# Editing a nanobody against the Brevibacillus head-to-tail stopper

An arginine on one strand of the head-to-tail stopper from Brevibacillus offers a binder a charged tip, a long stem and an accessible backbone. This protein is our target, and the binder is a 118-residue nanobody.

Target sequence: MPLVPMNNKITVYPALLDDEGNPKTDEWDRPVYGGPFSLRCRIQEKTKLVRAQTNQGGVHGVTSQEVVSSAQVLCDRLAPIGDQDRIEFTDELGRVHQYSPLAIEIKRNIGGKPILTEVAL

Starting nanobody: EVQLVESGGGLVQPGRSLTLSCAASGFTVYRSVIGWYRQAPGKQRELVAAIYIYGTDYADSVKGRFTISRDNAKNSIYLQMNSLRPEDTALYYCARVMQLADLDNAVWGQGTQVTVSS

Numbering runs sequentially along each chain, with no antibody scheme. The arginine is target Arg40, and it faces CDR3, the nanobody's third binding loop. CDR1 and CDR2 meet the target loop around Pro80, and CDR2 also reaches target Lys113.

Each mutant is compared with the incumbent, the best design so far. All structures and changes in binding are computed predictions, unconfirmed by measurement.

## 1. Asp57Ser

Binder Asp57, in CDR2, forms a salt bridge with target Lys113 and rests against Pro114. Serine here is predicted to strongly disfavor binding. The mutant cannot be placed reliably on the target, but the starting design may depend on that charge pair.

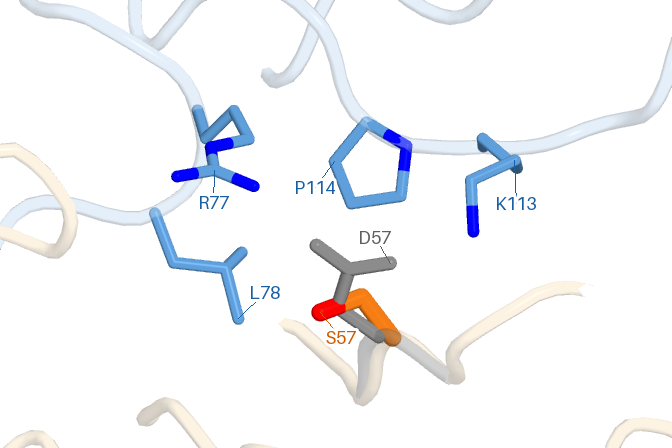
Asp57Ser laid onto the earlier design's pose, with the old side chain gray, the new one orange, and target Arg77, Leu78, Lys113 and Pro114 blue. These views use one predicted model apiece and draw its polar contacts as dashes; only those that persist from model to model count as bonds in the text.

## 2. Tyr54His

Tyr54 in CDR2 lies against target Ile104 and Ile106 and hydrogen-bonds to the backbone of Asp83. After Tyr54His, the nanobody likely binds more loosely. Its modelled position is uncertain, though a smaller, more polar ring would plausibly cover the isoleucines less well.

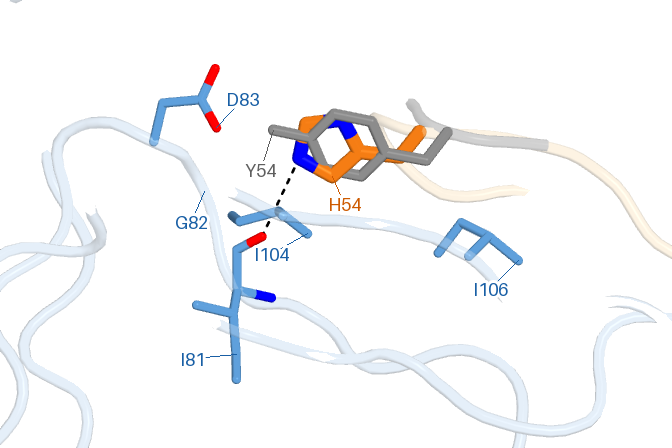
Tyr54His with target Ile81, Gly82, Asp83, Ile104 and Ile106.

## 3. Asp102Gly

Asp102 in CDR3 makes a salt bridge with target Arg40. Relative to the incumbent, Asp102Gly is predicted to make a far poorer binder. No dependable structure emerges. Glycine removes the charge and may also loosen the loop, and either could contribute.

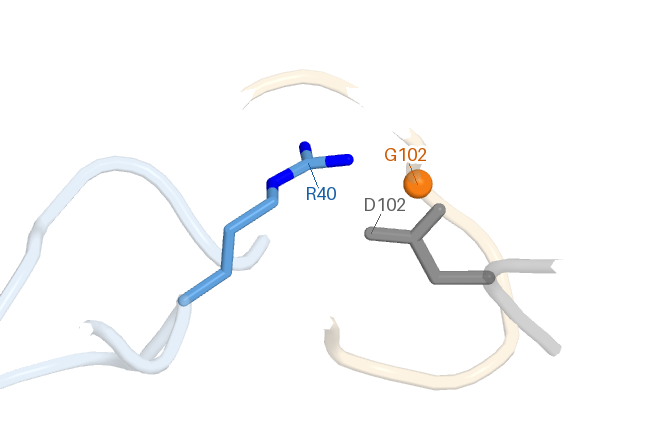
Asp102Gly with target Arg40.

## 4. Leu100Phe

Leu100 in CDR3 leans on target Arg77. Phenylalanine in its place is expected to disfavor binding. The new contacts cannot be read with confidence, but a rigid ring may fit beside the arginine less easily than leucine does.

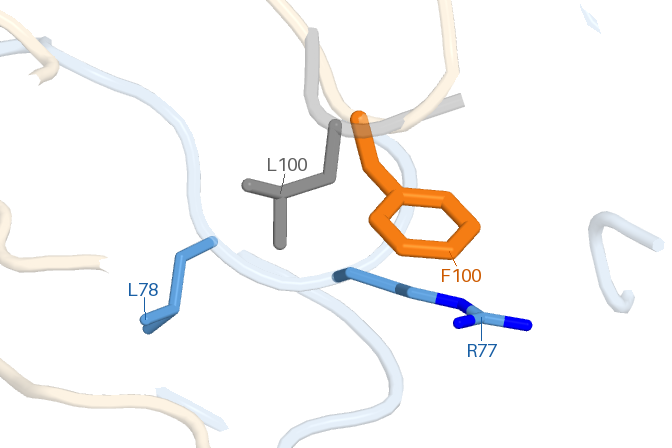
Leu100Phe with target Arg77 and Leu78.

## 5. Ala101Asp

Ala101 in CDR3 only grazes target Arg77. After Ala101Asp, the nanobody is predicted to bind much more tightly, and this mutant becomes the incumbent.

The aspartate makes only glancing contact with target Arg40 and Arg77, so direct contacts do not explain a gain this large. Attraction between its negative charge and the nearby arginines is a reasonable guess.

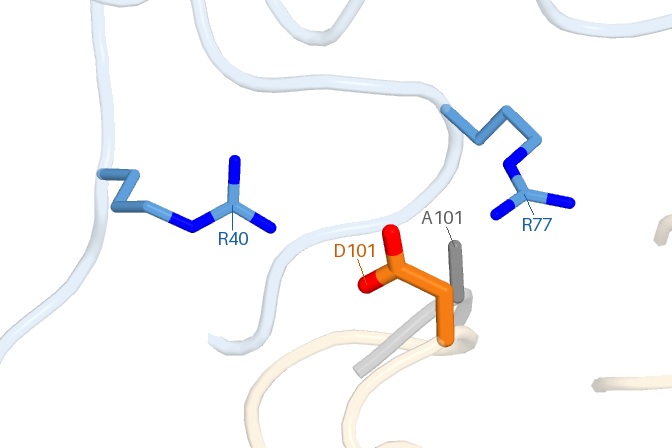
Ala101Asp with target Arg40 and Arg77.

## 6. Val33Leu

Val33 in CDR1 sits against target Leu78, Ala79 and Pro80. Val33Leu makes a better predicted binder than the incumbent, and is carried forward with Ala101Asp.

Leucine touches target Leu78 and Pro80, while binder Asp57 gains a salt bridge with target Arg77. The longer hydrocarbon side chain probably fills the space against this nonpolar patch better.

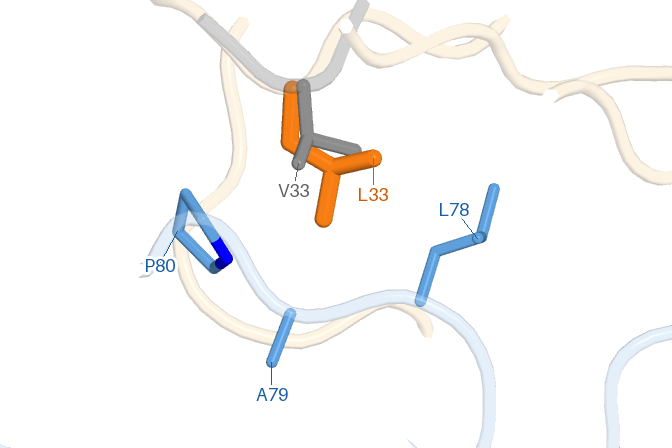
Val33Leu with target Leu78, Ala79 and Pro80.

## 7. Tyr52Thr

Tyr52 in CDR2 covers target Ala79, Pro80 and Ile81 and hydrogen-bonds to the Ile81 backbone. Threonine has a roughly neutral influence on computed binding, so the incumbent stays.

Thr52 touches target Leu78 instead. Binder Tyr54 trades a backbone hydrogen bond with target Arg108 for a bond to the Asp83 backbone, and binder Asp57 loses its bridge to Arg77. The large ring seems dispensable, perhaps because the new contacts offset the lost ones.

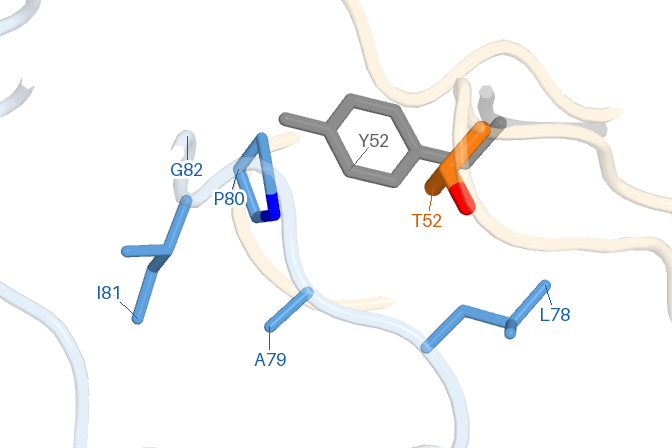
Tyr52Thr with the target loop from Leu78 to Gly82.

## 8. Asp101Tyr

In the current incumbent's model, binder Asp101 forms a salt bridge with target Arg40. After Asp101Tyr, binding is predicted to be looser.

The tyrosine settles against target Arg77, binder Asp102 takes over the pairing with Arg40, and binder Asp57 adds packing against Lys113. These gains apparently cannot replace the acid, which supports the idea that charge matters at position 101.

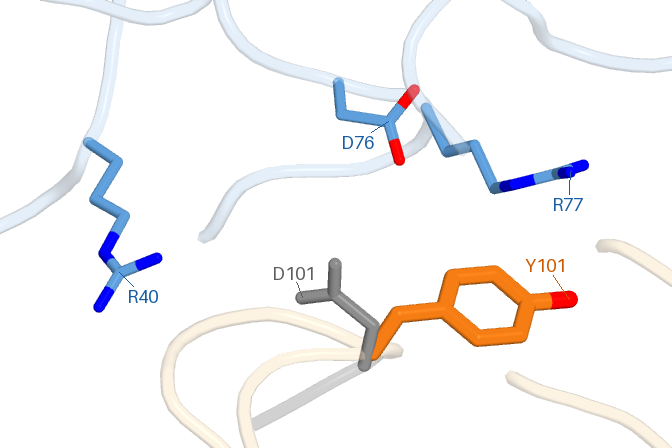
Asp101Tyr with target Arg40, Asp76 and Arg77.

## 9. Asp57Ser

Binder Asp57 now bridges to target Arg77 and Lys113 and still touches Pro114. On this background, Asp57Ser is predicted to make an equivalent binder, and the incumbent stays.

Serine keeps the Pro114 contact, and binder Asp60 picks up a salt bridge with target Lys113. That substitute pairing, perhaps helped by the edits already adopted, may explain why an edit so costly in the starting design is tolerated here.

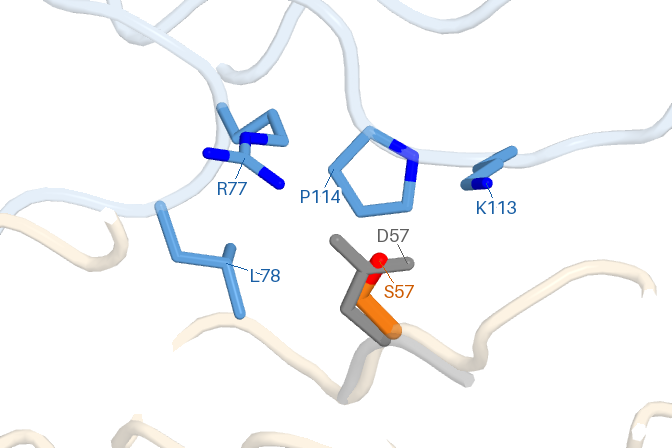
Asp57Ser with target Arg77, Leu78, Lys113 and Pro114.

## 10. Leu33Ser

Binder Leu33 nestles against target Leu78 and Pro80. Serine here heavily disfavors binding in the prediction, and the complex has no trustworthy model. With leucine ahead of valine and serine far behind leucine, the position appears to need hydrophobic bulk.

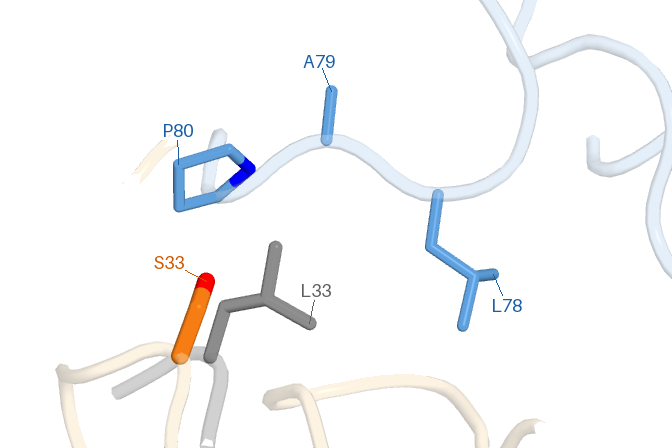
Leu33Ser with target Leu78, Ala79 and Pro80.

## 11. Tyr58Pro

Tyr58 in CDR2 hydrogen-bonds to target Lys113 through its own backbone. After Tyr58Pro, the nanobody is expected to bind as before, and the edit is not kept.

Proline preserves that bond. Binder Tyr54 gains a hydrogen bond to the target's Ile81 backbone, and binder Asp57 now touches Leu78. The side chain at 58 probably matters little because the main chain makes the contact.

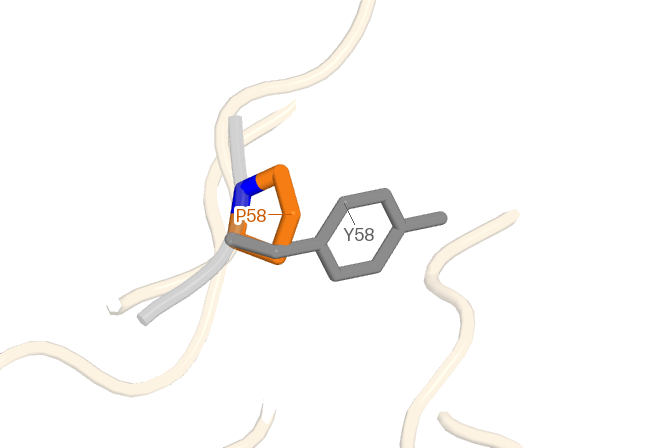
Tyr58Pro, with no target residue near enough to be drawn.

## 12. Met98Tyr

Met98 in CDR3 lies against target Phe37. Met98Tyr gives a predicted equivalent of the incumbent and is not adopted. Tyrosine meets the same phenylalanine, suggesting that either a ring or a flexible chain can supply the nonpolar surface.

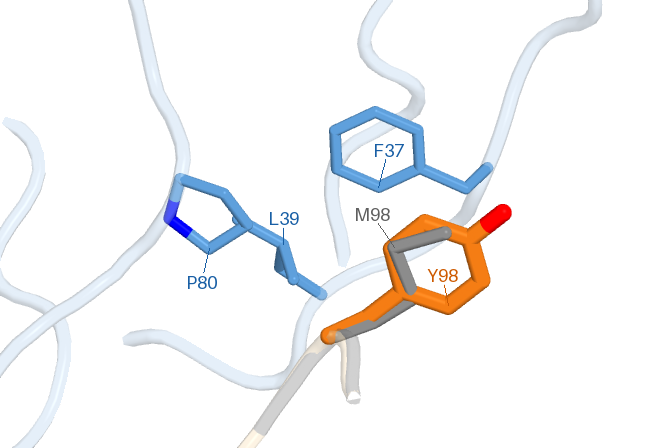
Met98Tyr with target Phe37, Leu39 and Pro80.

## 13. Tyr58Gln

Binder Tyr58 holds target Lys113 by a main-chain hydrogen bond. Glutamine here has an essentially neutral influence on predicted binding, leaving the incumbent in place.

The bond survives again, consistent with a backbone role. Binder Asp57 loses its bridge to target Arg77, and framework Lys63 its bond to the target's Gly111 backbone, at no evident net cost.

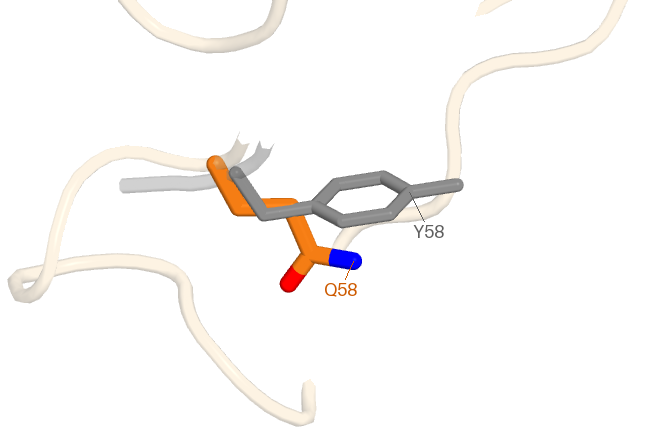
Tyr58Gln, with no target residue within drawing range.

## 14. Gln99Tyr

Gln99 in CDR3 lies along target Leu39 and Arg40, hydrogen-bonding to both the backbone and the side chain of the arginine. After Gln99Tyr, the nanobody is predicted to bind far more loosely.

Tyrosine retains the packing and the backbone bond, but the bond to the arginine's side chain disappears, as does binder Asp101's salt bridge to it. Farther away, binder Tyr54 switches its hydrogen bond from target Arg108 to Asp83. The ring likely disrupts the polar network around Arg40.

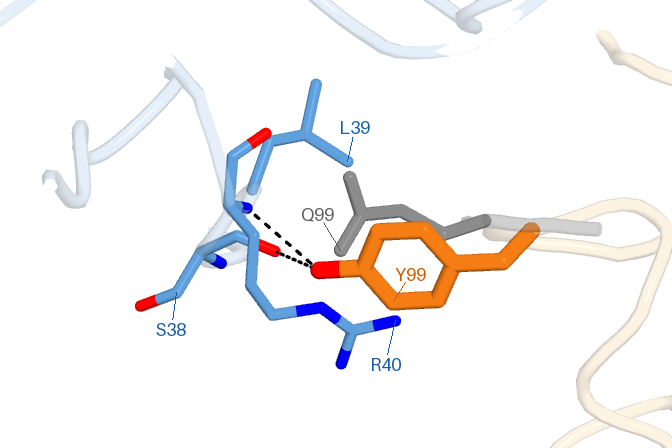
Gln99Tyr with target Ser38, Leu39 and Arg40.

## 15. Leu100Asn

Binder Leu100 rests on target Arg77. Relative to the incumbent, Leu100Asn makes a poorer binder by computation.

Asparagine still touches Arg77 and adds hydrogen bonds to the target backbone at Asp76 and Leu78, while binder Asp57 loses its Arg77 bridge. The new bonds may not repay the cost of stripping water from an amide. Taken with phenylalanine, this suggests that leucine suits the spot in both shape and greasiness.

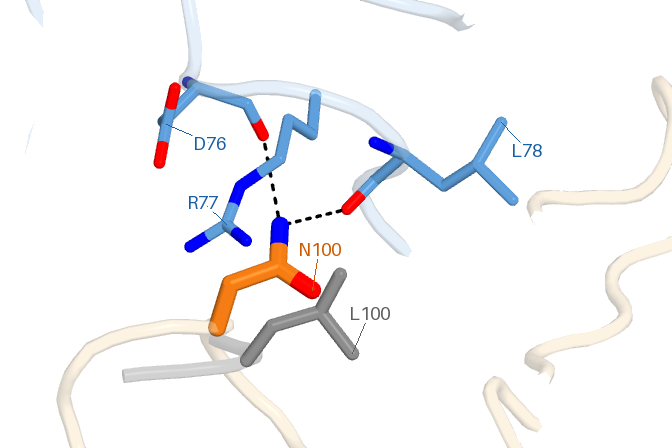
Leu100Asn with target Asp76, Arg77 and Leu78.

## 16. Tyr52Asn and Met98Leu

Binder Tyr52 spans target Ala79 to Ile81 and bonds to the Ile81 backbone, while binder Met98 contacts target Phe37. Together, Tyr52Asn and Met98Leu are predicted to favor binding, and this mutant becomes the incumbent.

Asn52 touches target Leu78 and hydrogen-bonds to the Ala79 backbone, and Leu98 stays on Phe37. Binder Tyr54 gains a bond to the Ile81 backbone, while binder Asp57 packs against Lys113 and gives up its Arg77 bridge. A better match to the target's loop backbone or a snugger fit on Phe37 could be responsible, but neither edit is tested alone.

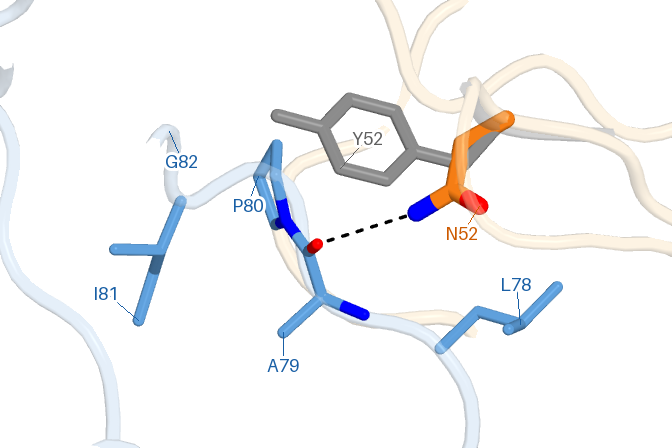
Tyr52Asn with the target loop from Leu78 to Gly82.

## 17. Gln99Gly

Binder Gln99 still packs along target Leu39 and Arg40 and bonds to the arginine's backbone and side chain. After Gln99Gly, modelled binding is looser, and the incumbent stays.

Glycine makes no lasting contact with the target. Binder Leu33 gains contact with target Ala79, and binder Asp101 gains a salt bridge with Arg77, which may soften the loss. As with tyrosine, the missing glutamine hydrogen bonding is a likely cause.

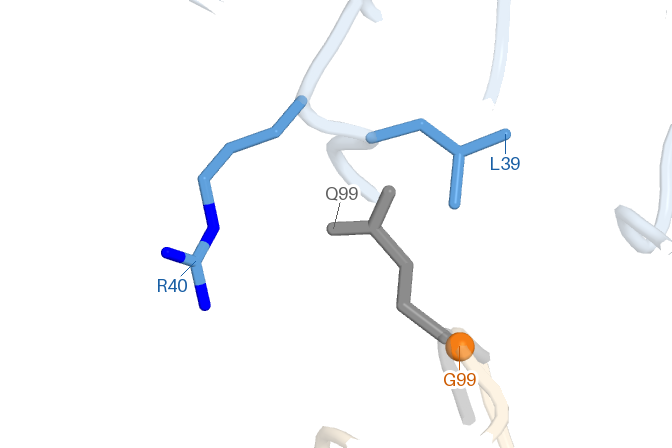
Gln99Gly with target Leu39 and Arg40.

## What this target wants

The best design overall is mutant 16, carrying Val33Leu, Tyr52Asn, Met98Leu and Ala101Asp. It is predicted to bind far better than the start, with a confidently modelled interface.

Final nanobody: EVQLVESGGGLVQPGRSLTLSCAASGFTVYRSLIGWYRQAPGKQRELVAAINIYGTDYADSVKGRFTISRDNAKNSIYLQMNSLRPEDTALYYCARVLQLDDLDNAVWGQGTQVTVSS

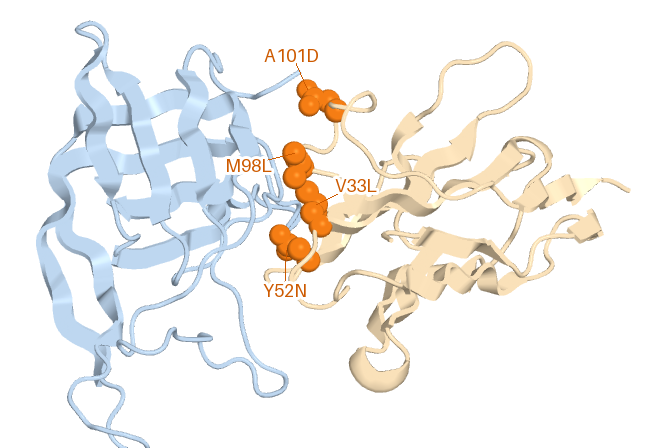
The whole final complex, with the target pale blue, the binder pale orange, and side chains that differ from the start as orange spheres.

Around target Arg40 and Arg77, the predictions favor a CDR3 with a hydrogen-bonding glutamine at 99, a leucine at 100 and an acid at 101. On the nonpolar patches, they favor binder Leu33 against target Leu78 and Pro80, and binder Tyr54 over target Ile104 and Ile106. Target Lys113 appears to want an acidic partner, supplied by binder Asp57 or, in one background, Asp60.

Binder positions 52, 58 and 98 are more forgiving, although Asn52 and Leu98 are favored as a pair. The predictions argue against a small polar residue at 33, histidine at 54, tyrosine or glycine at 99, and phenylalanine or asparagine at 100. They also discourage removing whichever CDR3 aspartate is paired with target Arg40.